The target is the bacterial primosomal replication protein N.

Target sequence: MNKLQIDGEITFEDQIRHTPSGLVVQRFKIKHKSLQEEANSKKQVGIEVEAIFINRDIRKEIQVGKKGLFMGFMDKKSYKSTQLIFHVTEIKF

Starting binder sequence: MSEEDRQMYLFLRSMYRQMKQNVEELAAEIRRLGGGASEAQREELREMRQSFAHHAALFADFLAALN

A model of the two together, with the target as the first chain:
């Protein structure tokens, strides 16, 4: 199972691109901050995740400053990359 | 096929494969639990199947456009 759910704020959106079939490709960054417990102490978590969302239509809510719940899975950016990208399959704004 | 098309193919294929595996794994767990499976788990499986069907259709459309 490779299924992730993270809430966050969109801090960057790339230029929208289209595939040959007309699919809309939206690349953006999600910033997440939370207070978590680890070994009976509180830890402040701050991460920024590079994300990609592909659909038939533009998701207008993918804009800098928007907050949402993002669901999907994690994979490498490319075959040889050590960098990760979050493949977003669903978003609740 | 261009490099952009190849990269998009790999992204869509990865999405298809991972979502299919997630559906199969949750479905198998619900079968193992039988009557012990919760309504929340059954609803999660239905939602995952819908999302998978949607993305499988996107992948199919992309593949058709390459031919």
């Amino acid at each position: 199972m490779n299924k992730l759910q993270i809430d966050g704020e969109i801090t960057f959106e790339d230029q929208i691109r289209h595939t040959p079939s007309g699919l809309v490709v939206q690349r953006f960054k999600i910033k997440h901050k939370s207070l978590q417990e680890e070994a009976n102490s509180k830890k402040q978590v701050g991460i920024e995740v590079e994300a990609i969302f592909i659909n038939r239509d533009i998701r207008k809510e993918i804009q800098v400053g928007k907050k949402g719940l993002f669901m999907g899975f994690m994979d490498k950016k490319s075959y040889k990359s050590t960098q990760l990208i979050f493949h977003v399959t669903e978003i609740k704004f | 096929m261009s490099e952009e098309d190849r990269q998009m193919y790999l992204f869509l294929r990865s999405m298809y494969r991972q979502m299919k595996q997630n559906v199969e794994e949750l479905a198998a767990e619900i079968r193992r639990l039988g009557g012990g499976a919760s309504e929340a788990q059954r609803e999660e499986l239905r939602e995952m199947r819908q999302s998978f069907a949607h993305h499988a259709a996107l992948f199919a459309d992309f593949l058709a456009a390459l031919n």

All structures and binding changes described here are predictions from a computational model, not measurements.

## Variant 1: positions 11 and 15

Two substitutions enter the binder's first helix together: phenylalanine 11 to asparagine and methionine 15 to glutamine. In the starting design, Phe11 rests against the target's His87 and Met15 against its Phe73.

Predicted binding is stronger, and this variant becomes the template, the design on which further substitutions are made. Asn11 still touches His87, while Gln15 keeps the Phe73 contact and also packs against and hydrogen-bonds to His87. The binder's Asp61 loses its packing against the target's Arg56. Polar amides may suit the histidine better than hydrophobic groups do, but this comparison cannot divide the credit between them.

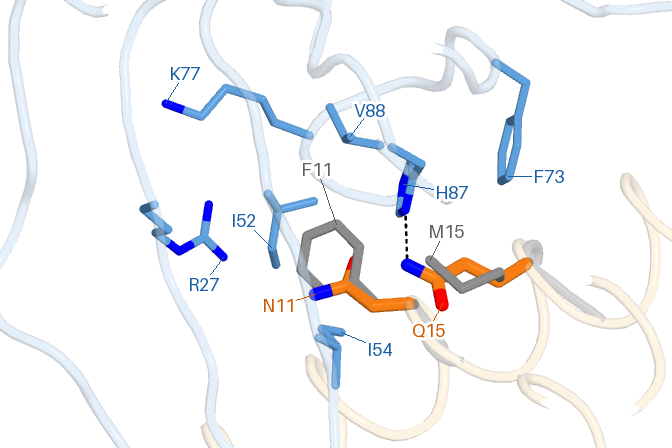
Phenylalanine 11 to asparagine and methionine 15 to glutamine near the target's Phe73 and His87, with old side chains gray, new ones orange and target residues blue. Dashes in these pictures mark polar contacts in a single prediction; the text counts only contacts that most of the models share.

## Variant 2: position 61

On the second helix, aspartate 61 to tyrosine replaces a residue that forms a salt bridge with Arg56, in a target loop.

Predicted affinity falls sharply, and the model finds no reliable placement for the binder. Tyrosine is neutral and much larger, so the lost charge pairing, the added bulk or both could be responsible.

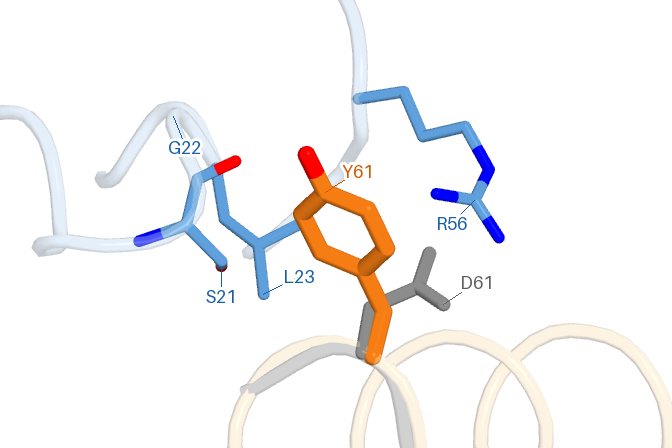
Aspartate 61 to tyrosine, overlaid on the template's pose, near the target's Leu23 and Arg56.

## Variant 3: position 18

Glutamine 18 to asparagine shortens a first-helix side chain by one carbon. Gln18 hydrogen-bonds to the target's Asn2 and packs against both Asn2 and Phe73.

The variant is far inferior by the score, and its binding arrangement is uncertain. Since the amide group is retained, reach is a likely issue: the shorter residue may be unable to serve both partners.

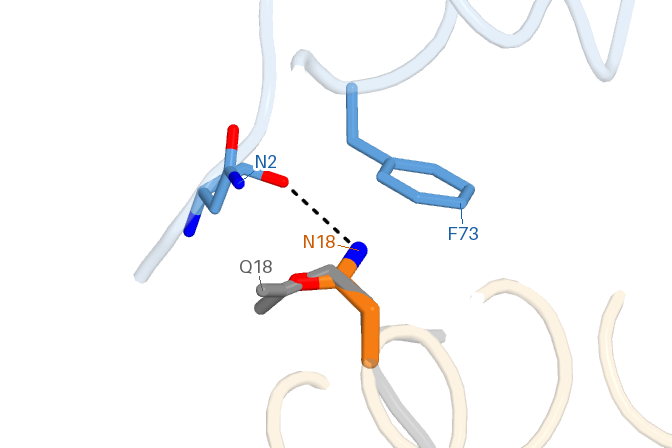
Glutamine 18 to asparagine beside the target's Asn2 and Phe73.

## Variant 4: position 14

Ser14, on the first helix, makes a hydrogen bond to Asp75 on a target strand. This variant changes serine 14 to tyrosine.

Predicted binding is much weaker, with no dependable model of the complex. Both residues carry a hydroxyl, but tyrosine holds it at the far end of a rigid ring, which probably overshoots Asp75 or crowds the site.

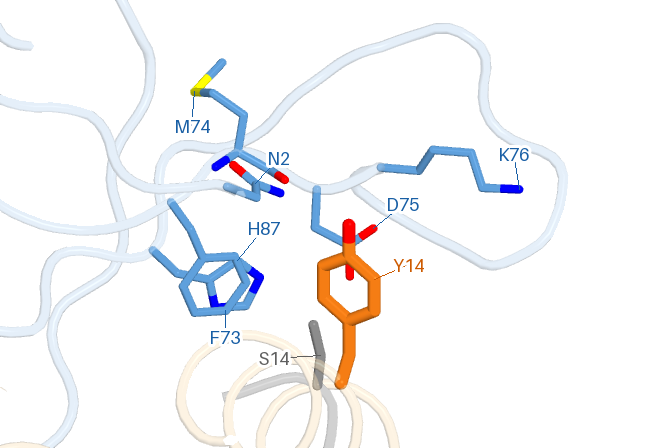
Serine 14 to tyrosine, overlaid on the template's pose, near the target's Phe73, Asp75 and His87.

## Variant 5: position 55

The substitution is histidine 55 to threonine, on the second helix. In the template, His55 lies against Thr89 on a target strand.

Predicted affinity rises substantially, and Thr55 is carried forward in the new template. It makes no consistent contact with the target, so the contacts do not explain the gain. One possibility is that the histidine ring fits awkwardly and a smaller residue lets the surrounding interface settle.

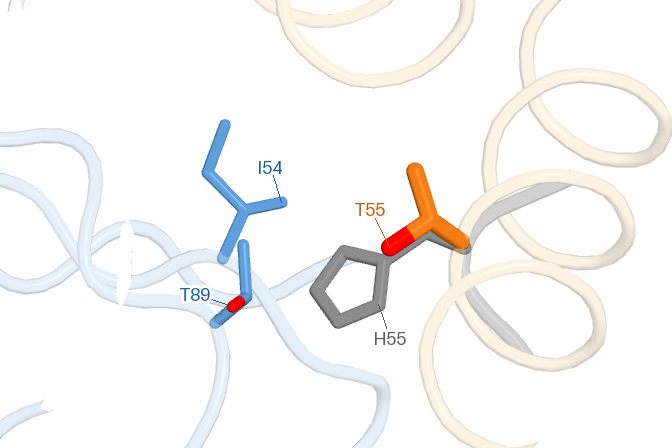
Histidine 55 to threonine near the target's Ile54 and Thr89.

## Variant 6: positions 11 and 22

Asparagine 11 to phenylalanine restores a starting residue, and asparagine 22 to leucine accompanies it further along the first helix. Asn11 touches the target's His87, while Asn22 packs against the target's Met1 and hydrogen-bonds to the backbone of its Asn2.

The pair is far inferior by the score and yields no trustworthy docked structure. Leucine's side chain cannot make the hydrogen bond, and phenylalanine brings bulk back beside His87. Either could matter, so neither can be singled out.

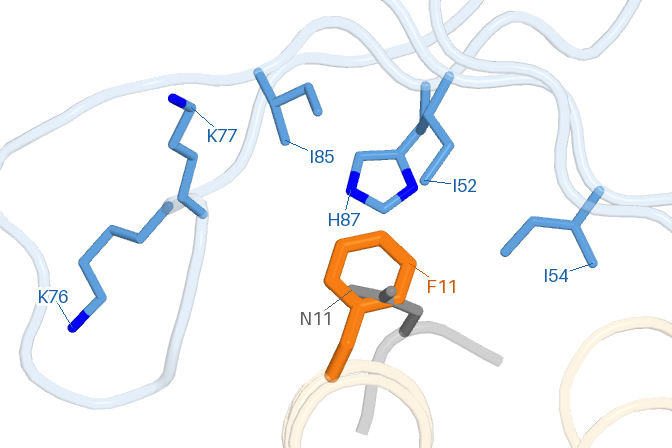
Asparagine 11 to phenylalanine near the target's Ile52, Lys77 and His87.

## Variant 7: position 25

Glutamate 25 to glycine removes a first-helix side chain that packs against the target's Met1 and hydrogen-bonds to its backbone.

A large fall in predicted affinity follows, and the binder's position becomes uncertain. Glycine can replace neither interaction with the target's N-terminus. Its flexibility also tends to destabilize helices, which may add to the cost.

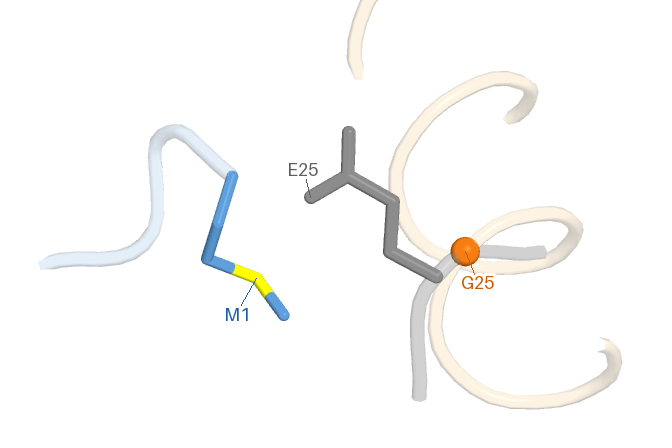
Glutamate 25 to glycine beside the target's Met1.

## Variant 8: positions 22 and 62

This variant combines asparagine 22 to serine on the first helix with phenylalanine 62 to glutamine on the second. Asn22 holds the target's Met1 and the backbone of Asn2, and Phe62 packs against the target's Thr19.

Predicted binding weakens greatly, and no convincing complex emerges. Serine may be too short for the backbone hydrogen bond, while glutamine gives up a broad hydrophobic surface. Both variants that alter Asn22 fare badly, but each carries a second substitution, so its importance remains unproven.

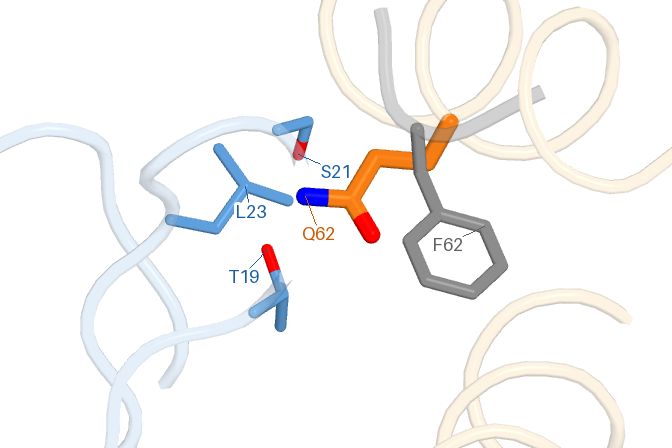
Phenylalanine 62 to glutamine, overlaid on the template's pose, near the target's Thr19, Ser21 and Leu23.

## Variant 9: position 8

Met8, early in the first helix, lies against Thr19, Val25 and Ile54 on the target's strands. Here the substitution is methionine 8 to tyrosine.

By the score the variant is far inferior, and the model cannot place it with confidence. Methionine can bend to fit among several neighbors, whereas a wide, rigid ring may not find room.

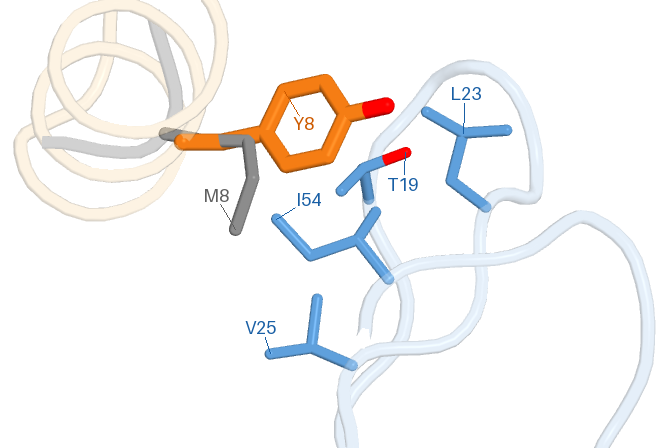
Methionine 8 to tyrosine, overlaid on the template's pose, near the target's Thr19, Val25 and Ile54.

## Variant 10: position 15

Glutamine 15 to methionine returns this position alone to its starting residue. Gln15 packs against the target's Phe73 and His87 and hydrogen-bonds to the latter.

Predicted affinity drops steeply. Met15 keeps only the Phe73 contact. Elsewhere, the binder's Asn11 loses His87, its Met8 loses Val25, and its Glu47 sits close to the like-charged Glu90 of the target. This comparison isolates the value of Gln15 in the current template, and suggests that its bond to His87 helps position the rest of the binder.

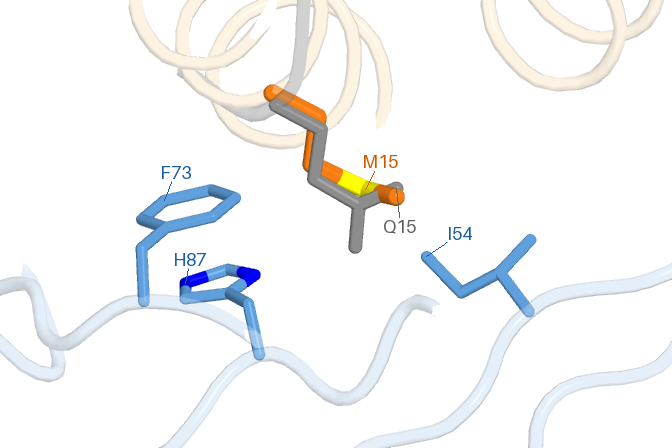
Glutamine 15 to methionine near the target's Ile54, Phe73 and His87.

## Variant 11: position 47

Glutamate 47 to tyrosine alters a second-helix residue that has no persistent target contact in the template.

Predicted binding is much weaker, even though Tyr47 packs against the target's Glu90 and hydrogen-bonds to it. These contacts do not account for the loss. Covering a carboxylate may cost more in displaced water than one hydrogen bond repays; in any case, added contacts need not improve a design.

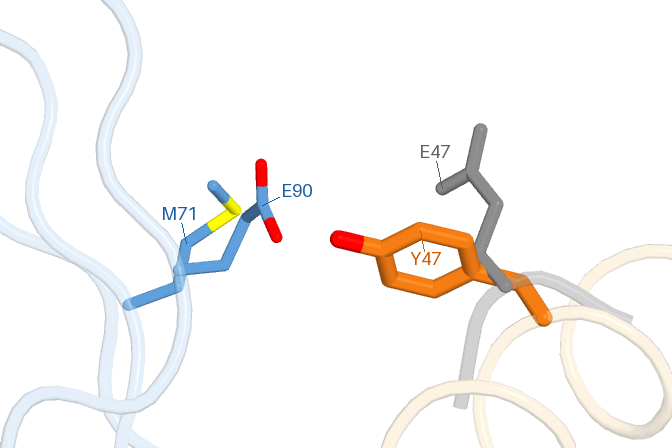
Glutamate 47 to tyrosine near the target's Met71 and Glu90.

## Variant 12: position 8

Methionine 8 to aspartate puts a short acidic side chain where Met8 packs against the target's Thr19, Val25 and Ile54.

The variant is far superior by the score and becomes the template. Asp8 keeps the Thr19 contact, gives up Val25 and Ile54, and forms a salt bridge with the target's Arg17. The binder's Phe62 also gains a contact with the target's Pro20. Charge pairing is apparently worth more here than the hydrophobic packing it replaces, and the result with tyrosine fits a preference for a compact residue.

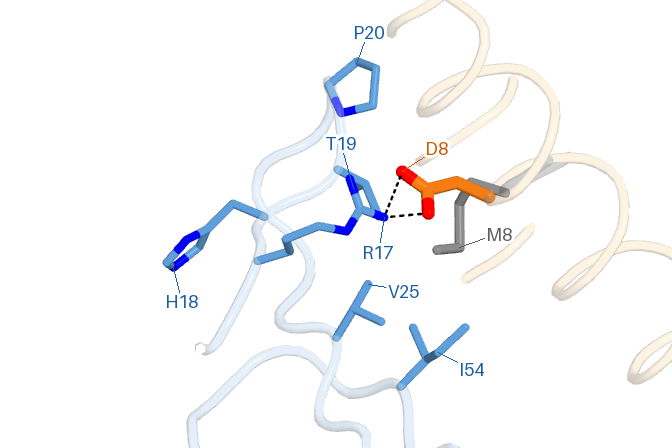
Methionine 8 to aspartate near the target's Arg17, Thr19, Val25 and Ile54.

## Variant 13: position 18

Glutamine 18 to leucine makes this position nonpolar. Gln18 still packs against the target's Asn2 and Phe73 and hydrogen-bonds to Asn2.

Predicted affinity falls, though less than with asparagine. Leu18 retains both packing contacts but lacks the hydrogen bond, and the binder's Met48 loses contact with the target's Lys3. Together, the two substitutions suggest that this site wants both a packing surface and an amide with enough reach, which glutamine supplies.

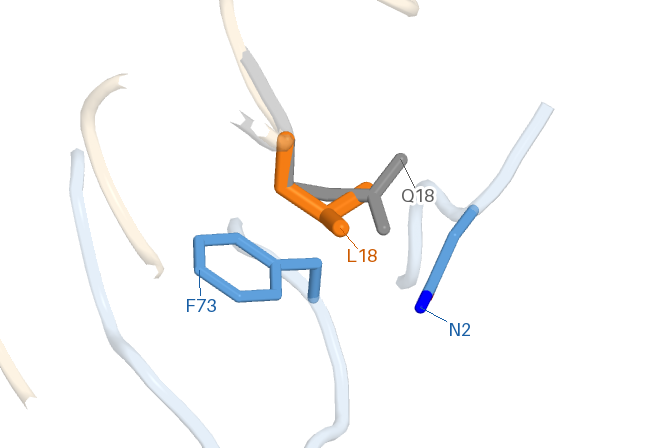
Glutamine 18 to leucine beside the target's Asn2 and Phe73.

## Variant 14: position 4

Near the start of the first helix, Glu4 packs against the target's Arg17 and forms a salt bridge with it. The substitution is glutamate 4 to tryptophan.

Predicted binding is far weaker, and the binding arrangement is unresolved. Tryptophan can stack on arginine in principle, but here it probably cannot make up for the lost charge, and its size may be a further obstacle.

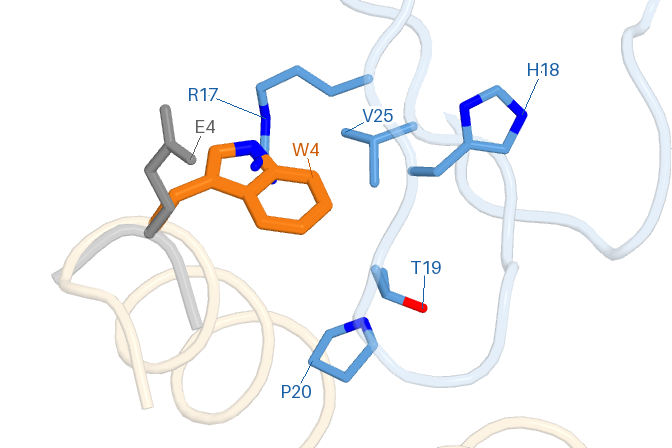
Glutamate 4 to tryptophan, overlaid on the template's pose, near the target's Arg17, Thr19 and Pro20.

## Variant 15: position 48

Methionine 48 to aspartate changes a second-helix residue that rests against the target's Met1 and Lys3.

Predicted affinity is essentially unchanged, and the template keeps Met48. Asp48 trades that packing for a salt bridge with Lys3, while the binder's Asn11 and Asn22 pick up contacts with the target's Ile52 and Lys3, respectively. The gains and losses seem to cancel, so the same substitution that helps at position 8 is merely tolerated here.

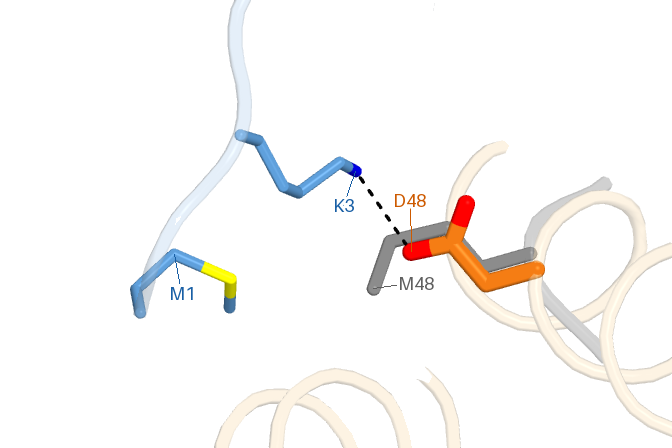
Methionine 48 to aspartate beside the target's Met1 and Lys3.

## Variant 16: position 54

His54, on the binder's second helix, hydrogen-bonds to the target's Asn55. This variant changes histidine 54 to tyrosine.

The two designs are about level by the score, so His54 stays. Tyr54 also hydrogen-bonds to Asn55, and the binder's Asn11 gains a contact with the target's Ile52. Either polar ring appears able to do the job.

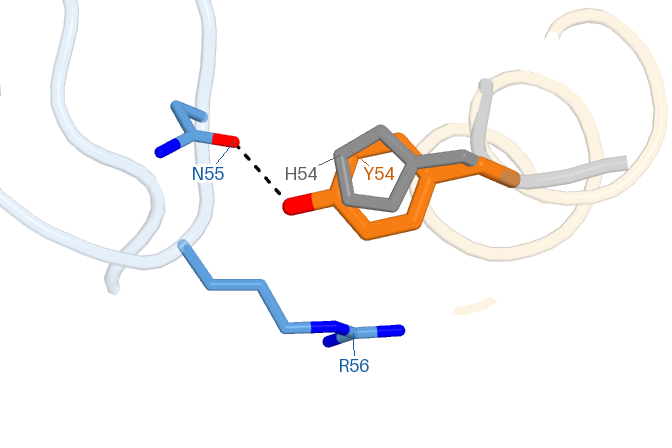
Histidine 54 to tyrosine near the target's Asn55 and Arg56.

## Variant 17: position 5

Aspartate 5 to isoleucine replaces a first-helix residue that touches Pro20, in a target loop.

Predicted binding hardly changes, and the template retains Asp5. Ile5 also touches Pro20, and the binder's Leu12 gains a contact with the target's Leu23. This contact seems not to depend on charge, and a more hydrophobic residue brings no evident benefit.

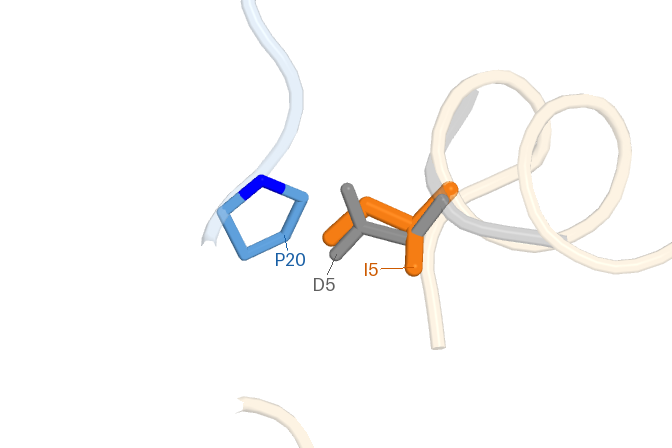
Aspartate 5 to isoleucine beside the target's Pro20.

## The final design and what the target favors

The best design overall is variant 12, which carries Asp8, Asn11, Gln15 and Thr55. Its predicted binding is much stronger than that of the starting design, and its interface is modelled with confidence.

Final binder sequence: MSEEDRQDYLNLRSQYRQMKQNVEELAAEIRRLGGGASEAQREELREMRQSFAHTAALFADFLAALN

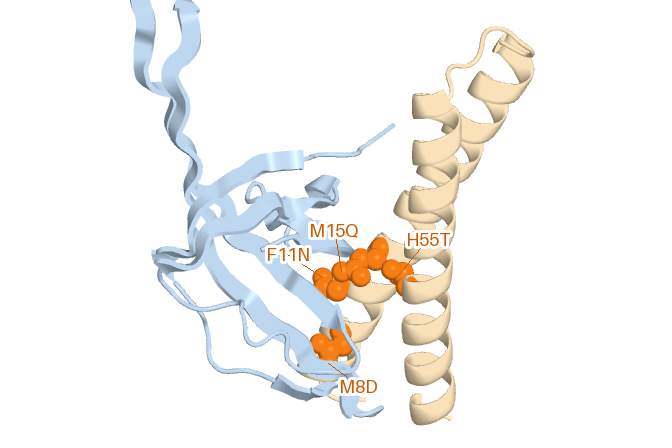
The final complex, with the target pale blue, the binder pale orange and the side chains that differ from the start as orange spheres.

The predictions favor a largely polar first helix whose side chains match their partners in length and charge. Acidic residues at binder positions 4 and 8 pair with the target's Arg17. A small Ser14 meets Asp75, Gln15 bonds to His87, and Gln18 bonds to Asn2, with both glutamines also packing against Phe73. Glu25 holds the target's Met1. Asn11 and Asn22 belong to this face too, although neither is tested alone.

On the second helix, the predictions favor Asp61 opposite the target's Arg56 and threonine over histidine at position 55. Phe62 packs against the target's Thr19 and Pro20, but its individual contribution is unknown. Positions 5, 48 and 54 each tolerate the one alternative tried.

The predictions argue against large aromatic residues at binder positions 4, 8, 14, 47 and 61, against nonpolar replacements for Gln15 or Gln18, and against shortening Gln18 or removing the side chain of Glu25. They favor well-placed hydrogen bonds and charge pairs over added bulk.